# Side-chain replacements in a minibinder against a bacterial Fido domain-containing protein

The target was a bacterial Fido domain-containing protein.

Target sequence: MTDDQKIQIKELCYVNWLITKKFGGDAGVRDLKSLKNIVSLPGGGSLTCFQGERLSNRKDLYSQLGWFTYYIVDGEPFNGKNRTVALMMLIWVLKFYRLEFEVENMADFVNTLDTLKQGNSDISLWLSNNCR

Starting binder sequence: MSEESYEELREASREFREAFSKANLSVQDKYLDEGLDNISPEDRKKLSEQLEKHHPDFKGFARVFLRVMDEN

Predicted structure:
Amino acid sequence: MTDDQKIQIKELCYVNWLITKKFGGDAGVRDLKSLKNIVSLPGGGSLTCFQGERLSNRKDLYSQLGWFTYYIVDGEPFNGKNRTVALMMLIWVLKFYRLEFEVENMADFVNTLDTLKQGNSDISLWLSNNCR
Amino acid sequence: MSEESYEELREASREFREAFSKANLSVQDKYLDEGLDNISPEDRKKLSEQLEKHHPDFKGFARVFLRVMDEN
């Protein structure tokens, strides 16, 4: 595992801790293997580590964010707030690329994930249709 | 979102990454270096204590991150 991947895991753990401080629940890692898988994806587990515009088009960005989001929600690397971590990292990275989508609240995002066919392409398609 | 707000977010990301490259998070380093896939309850507590200790080093990122969360 590269030094960048180790830093990315630490960044995700801090985000989970910060979210649990705000909303309650048990901070911490439930499944470290899940975290290792997430940071091994193209774009890494925290796209903030790349500091920029390595991705040449929105299709690649939505694809990478789709897999990143799916693996956090499905893998449940943390003891709690996994969906909140996924949503916040998604919003954060999209804003880094000057993109936004309207989600009225977290429940709408969670419901969307529950109705998708739990795959990268389904989440990627949702993003392409809803980000502006 | 204004150009100033985008620059603030980008600076927070850079500051965050730089702080973690220097942080001593020995519990995480232990598990990552040894290849262990599970963290004991005792080490989960130690990790939380280490994050609390280093939280002031990450406060710039935390402020921007929590503001983005409150805006959504």
């Amino acid at each position: 595992m590269t030094d960048d991947q180790k830093i990315q895991i630490k960044e995700l753990c801090y985000v989970n801790w910060l979210i649990t401080k705000k909303f309650g629940g048990d901070a911490g890692v439930r499944d470290l293997k899940s975290l290792k898988n997430i940071v091994s994806l193209p774009g890494g587990g925290s796209l903030t580590c790349f500091q920029g515009e390595r991705l040449s088009n929105r299709k690649d960005l939505y694809s990478q964010l789709g897999w990143f989001t799916y693996y956090i929600v499905d893998g449940e690397p943390f003891n709690g707030k996994n969906r909140t971590v996924a949503l916040m990292m998604l919003i954060w990275v999209l804003k880094f690329y000057r993109l936004e989508f309207e989600v009225e609240n977290m429940a709408d995002f969670v419901n969307t994930l529950d109705t998708l066919k739990q795959g990268n392409s389904d989440i990627s398609l949702w993003l392409s249709n809803n980000c502006r | 979102m204004s150009e100033e707000s985008y620059e603030e977010l980008r600076e927070a990301s850079r500051e965050f990454r730089e702080a973690f490259s220097k942080a001593n998070l020995s519990v995480q380093d232990k598990y990552l270096d040894e290849g262990l896939d599970n963290i004991s309850p005792e080490d989960r507590k130690k990790l939380s204590e280490q994050l609390e200790k280093h939280h002031p080093d990450f406060k710039g990122f935390a402020r921007v991150f929590l503001r983005v969360m409150d805006e959504n």

All structures were predicted and all binding outcomes inferred from them; nothing was measured.

Trial 1. When the binder carried S13Q, its predicted affinity held about steady against the template, meaning the best design so far, here the starting sequence. In the binder's first helix, Ser13 hydrogen-bonded to target Trp92. The longer Gln13 kept that bond and also reached target Phe96, while binder Arg44 lost a hydrogen bond to the backbone of target Val29. Either polar side chain apparently served, and the template kept serine.

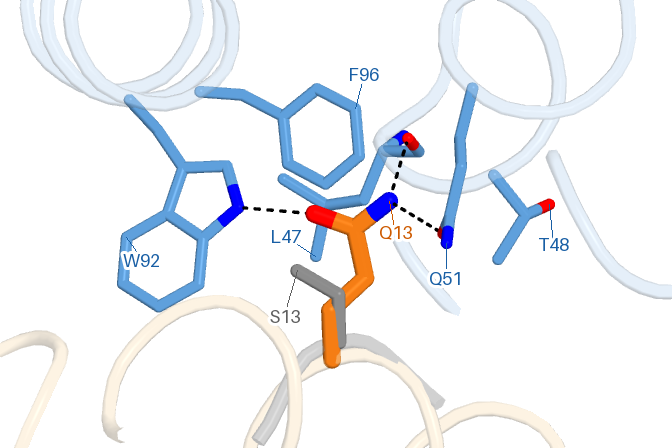
S13Q near target Trp92 and Phe96, with the old side chain in gray, the new one in orange and target residues in blue. In every panel, a dashed line is a polar contact in that particular model; the discussion ignores those that don't recur across predictions.

Trial 2. For predicted binding, Q28L was highly beneficial. Both side chains, in the binder's second helix, lay against target Lys10, whose hydrocarbon stem probably suited leucine better than a polar amide. Elsewhere, binder Ala12, Ile39 and Leu51 gained contacts with target Trp92, Leu32 and Cys13, respectively, although binder Asp37 lost its backbone hydrogen bond to target Leu32. This variant became the template.

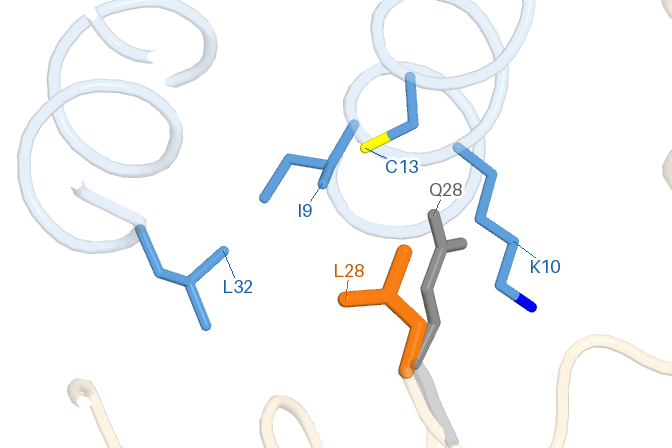
Q28L beside target Ile9, Lys10, Cys13 and Leu32.

Trial 3. F16I was flagged by the prediction as probably far looser than the template. Phe16, in the binder's first helix, had rested on target Glu11 and Tyr14. Ile16 instead met target Tyr14, Phe50 and Trp92 in a shifted pose, and binder Arg17 lost both its salt bridge to target Glu11 and its contact with Ile7. The flat ring may have set the helix in a position that a branched side chain could not maintain. Phe16 was retained.

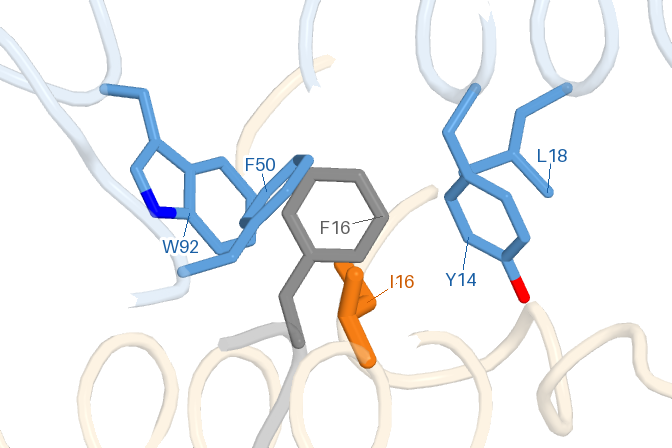
F16I with target Tyr14, Leu18, Phe50 and Trp92, the old binder laid onto the new pose.

Trial 4. L9K was expected to weaken binding greatly. In the template, Leu9 of the binder's first helix nestled against target Trp92, Lys95 and Phe96. The variant could not be placed reliably on the target, so its contacts were unknown. A positive charge was plausibly ill suited to a site formed by aromatic rings and another lysine, and the replacement was dropped.

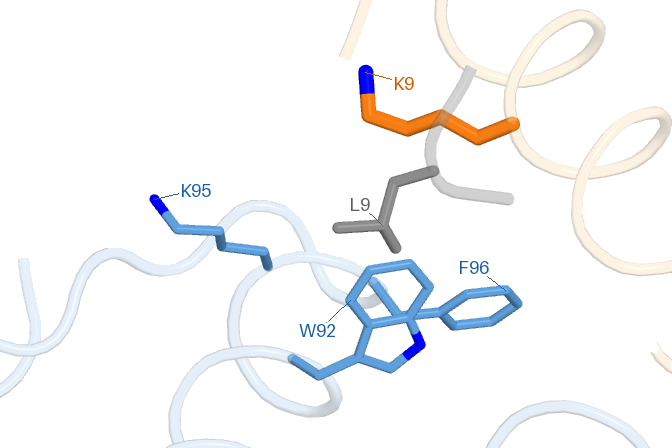
L9K laid onto the earlier design's pose, near target Trp92, Lys95 and Phe96.

Trial 5. With the template as the baseline, H55F sharply lowered predicted affinity. His55, in the binder's third helix, had hydrogen-bonded to target Tyr14 and leaned on target Trp17. The prediction gave no dependable arrangement for the variant complex. Phenylalanine offered a ring without the nitrogens needed for that bond, which may have caused the decline. The template kept histidine.

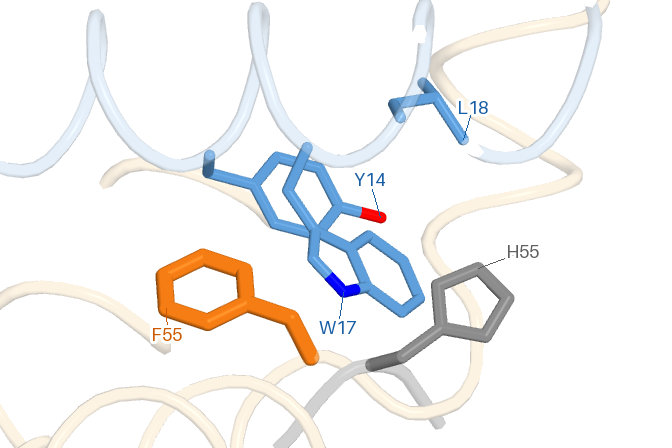
H55F laid onto the earlier design's pose, near target Tyr14, Trp17 and Leu18.

Trial 6. The binder bearing L51W was predicted to hold the target less well than the template did. Leu51, in the binder's third helix, touched target Cys13, Tyr14 and Trp17; tryptophan kept these and added Lys10. However, binder Ala12 and Ser13 parted from target Trp92 and Phe50, respectively. The bulky ring may have disturbed the seating of the binder's first helix, and it was not carried forward.

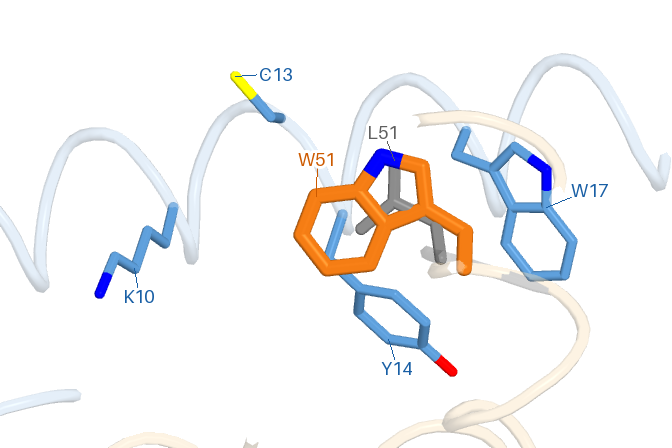
L51W against target Lys10, Cys13, Tyr14 and Trp17.

Trial 7. When the binder carried H55Y, its computed affinity fell steeply. Binder Tyr55 contacted target Tyr14 and Trp17 but lacked histidine's hydrogen bond to Tyr14, and packing was lost at binder Ala12, Leu51 and Phe61. Together with H55F, this suggested that the site needed the compact size and well-placed ring nitrogen of histidine, for which a more distant hydroxyl was no substitute. His55 stayed in the template.

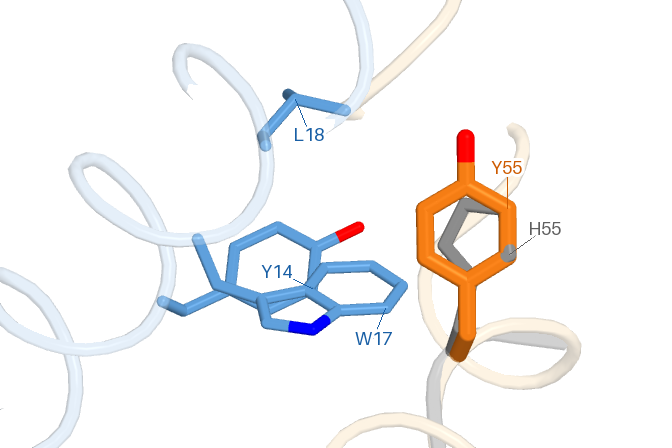
H55Y beside target Tyr14, Trp17 and Leu18.

Trial 8. For modelled binding, E3D was essentially neutral. Near the start of the binder's first helix, Glu3 and the shorter Asp3 each formed a salt bridge with target Arg98, and the variant added a hydrogen bond from the backbone of binder Met1 to the same arginine. With the charge pair preserved, side-chain length seemed to matter little. The template was unchanged.

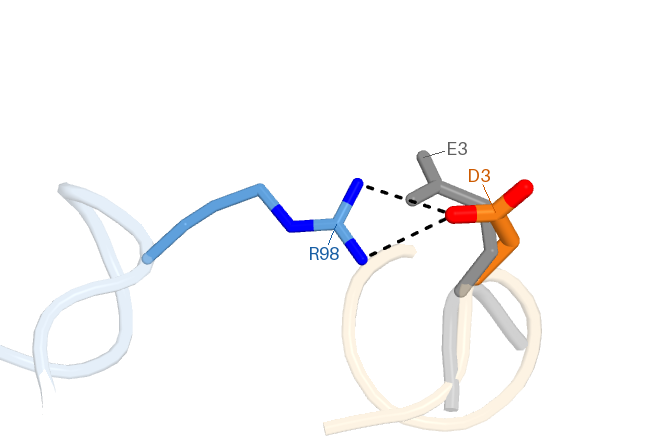
E3D next to target Arg98.

Trial 9. F20I was flagged as probably tighter than the template in the prediction. Phe20, in the binder's first helix, had covered target Lys10, Glu11 and Tyr14, whereas Ile20 touched only Lys10 and Glu11. Binder Glu7 gained a salt bridge with target Arg98, and binder Leu28 and Tyr31 reached target Ile9 and Leu32, respectively. The smaller hydrophobic side chain may have let the surrounding helices settle closer. The new template carried Q28L/F20I.

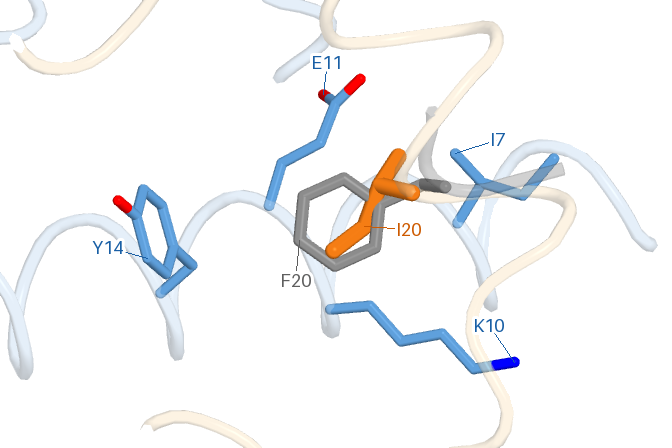
F20I among target Ile7, Lys10, Glu11 and Tyr14.

Trial 10. F65Y was expected to weaken binding. In the binder's third helix, Phe65 and Tyr65 both sat among target Val15, Leu18, Ile19, Met88 and Trp92, while the distant contact between binder Tyr31 and target Leu32 disappeared. The local contacts did not explain the decline, although burying a hydroxyl in so nonpolar a pocket was a likely cost. The template kept phenylalanine.

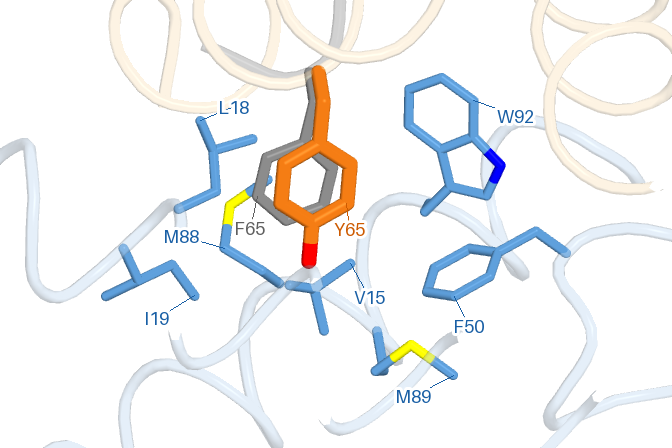
F65Y surrounded by target Val15, Leu18, Ile19, Met88 and Trp92.

Trial 11. Relative to the template, F58Y lowered predicted affinity. Phe58, in the binder's third helix, had lain against target Tyr14, but Tyr58 met target Trp17 instead. Binder Ile20 and Leu25 picked up contacts with target Tyr14, yet binder Tyr6 lost its links to target Lys95 and Glu100, and binder Glu7 its salt bridge to target Arg98. The hydroxyl perhaps displaced the ring, with effects across the interface. The replacement was set aside.

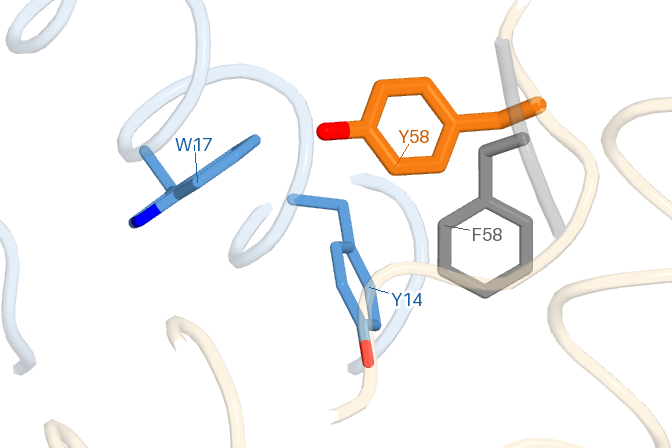
F58Y near target Tyr14 and Trp17.

Trial 12. The binder bearing V68L was modelled to hold the target about as well as the template did. Val68, late in the binder's third helix, contacted target Met88, Trp92 and Lys95, and leucine extended this patch to Ile91. The site appeared to have room for a slightly larger aliphatic group without rewarding it, so valine remained.

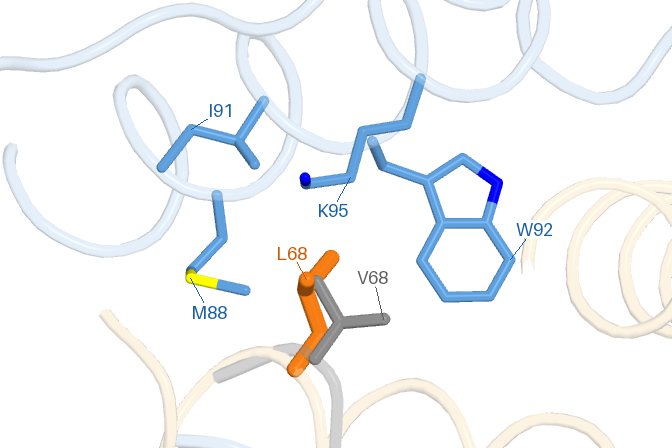
V68L against target Met88, Ile91, Trp92 and Lys95.

Trial 13. When the binder carried L66F, its predicted affinity fell. Leu66, in the binder's third helix, touched target Leu18 and Lys22, and phenylalanine additionally reached Met88. Although binder Met69 gained packing, binder Val68 lost contact with target Met88, and target Trp92 lost both its contact with binder Ala12 and its hydrogen bond to binder Ser13. The ring may have crowded an already well-fitted region. The template was unchanged.

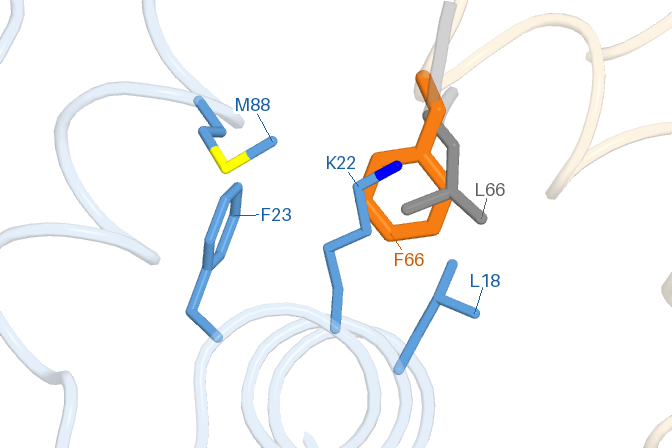
L66F with target Leu18, Lys22, Phe23 and Met88.

Trial 14. For computed binding, E52W was roughly neutral. Glu52 and Trp52, in the binder's third helix, each rested against target Trp17, and binder His55 gained packing against target Tyr14. The large ring found no additional partner, consistent with a tolerant position at the rim of the interface. Glutamate was retained.

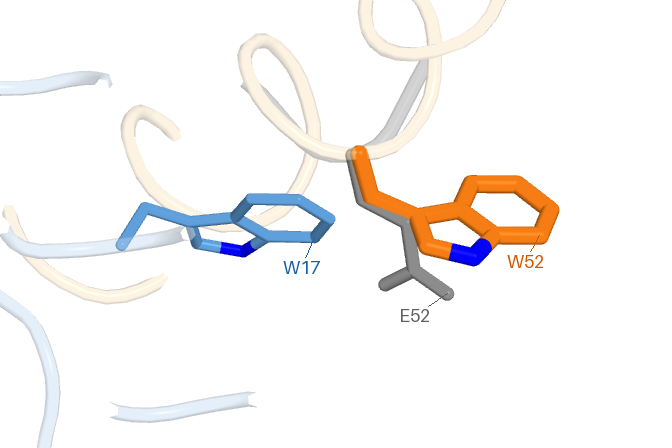
E52W beside target Trp17.

Trial 15. L66D was flagged as probably indistinguishable from the template in predicted binding. Binder Asp66 exchanged leucine's packing against target Leu18 and Lys22 for a salt bridge with that lysine, and binder Met69 lost contact with target Ile19. The charge pair may have offset the lost packing. Read alongside L66F, this suggested a position more sensitive to bulk than to polarity. The template kept leucine.

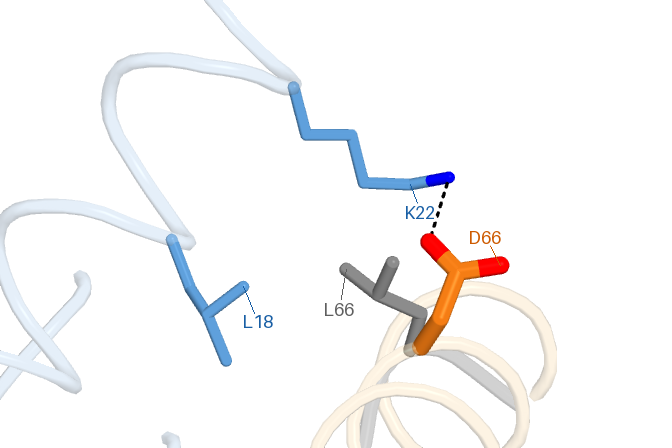
L66D near target Leu18 and Lys22.

Trial 16. D70W was expected to reduce binding. At the end of the binder's third helix, Asp70 had formed a salt bridge with target Lys22, which tryptophan could only lie against. Binder Tyr6 also exchanged target Lys95 and Glu100 for Phe96, and binder Glu7 lost its salt bridge to target Arg98. Nonpolar contact apparently did not make up for the lost charge pairing, and aspartate stayed.

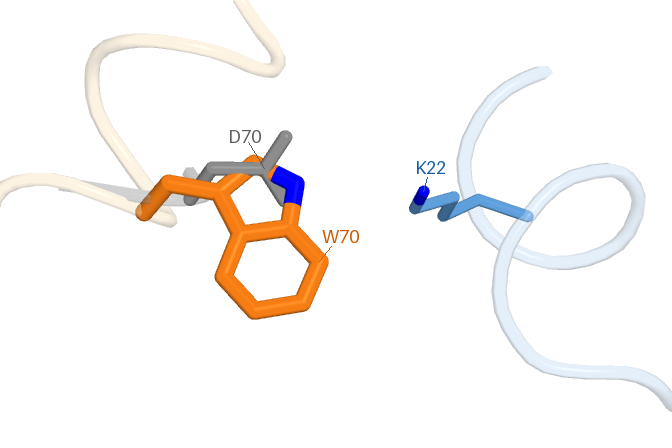
D70W next to target Lys22.

Trial 17. With the template as the reference, I39V kept predicted affinity near baseline. Ile39, in the loop between the binder's second and third helices, touched target Val29 and Leu32, whereas the shorter valine reached only Leu32. The contact with target Val29 therefore seemed dispensable. The replacement was not adopted.

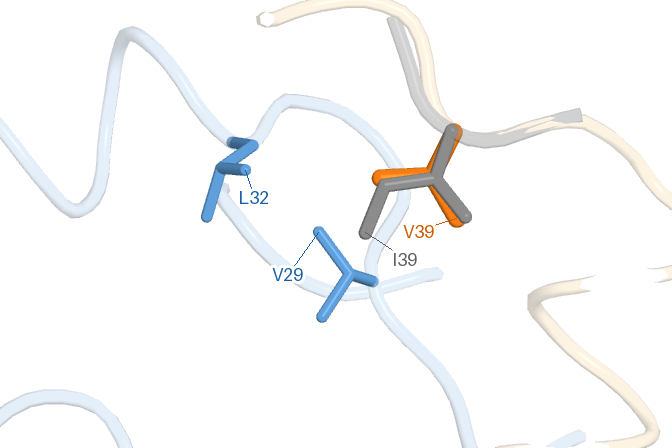
I39V with target Val29 and Leu32.

The best design overall carried Q28L/F20I and ranked far above the starting sequence in predicted binding, with a confidently modelled interface.

Final binder sequence: MSEESYEELREASREFREAISKANLSVLDKYLDEGLDNISPEDRKKLSEQLEKHHPDFKGFARVFLRVMDEN

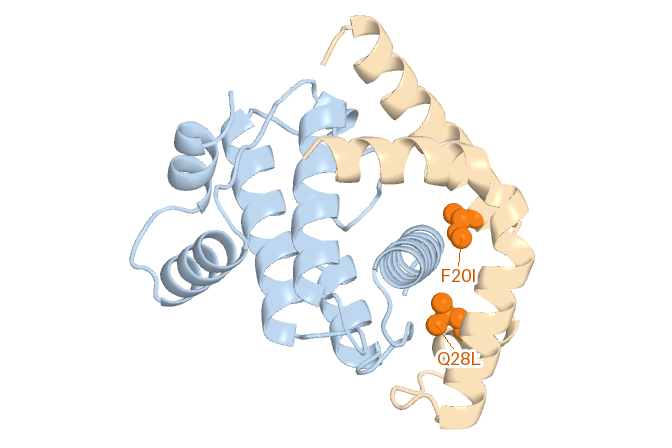
The whole final complex, with the target in pale blue, the binder in pale orange and the Q28L/F20I side chains as orange spheres.

Taken together, the predictions favored a binder that covered the target's helical surface around Tyr14 and Trp92 with closely fitted, mostly hydrophobic side chains. Binder Leu9 supplied a nonpolar partner for target Trp92 and Phe96, and binder Phe65 filled the pocket between target Val15, Leu18, Ile19, Met88 and Trp92. Target Tyr14 was best served by plain aromatic rings at binder positions 16 and 58 and a hydrogen-bonding histidine at 55. Beside target Lys10, the preference was for medium-sized aliphatic side chains, leucine at binder position 28 and isoleucine at 20.

At the rim, the predictions favored keeping binder Asp70 opposite target Lys22, accepted either acidic residue at binder position 3, and tolerated the replacements tried at 13, 39, 52 and 68, as well as aspartate at 66. They argued against lysine at binder position 9, isoleucine at 16, a hydroxyl on the ring at 58 or 65, and larger aromatic side chains at 51, 55, 66 or 70, even where these added local contacts.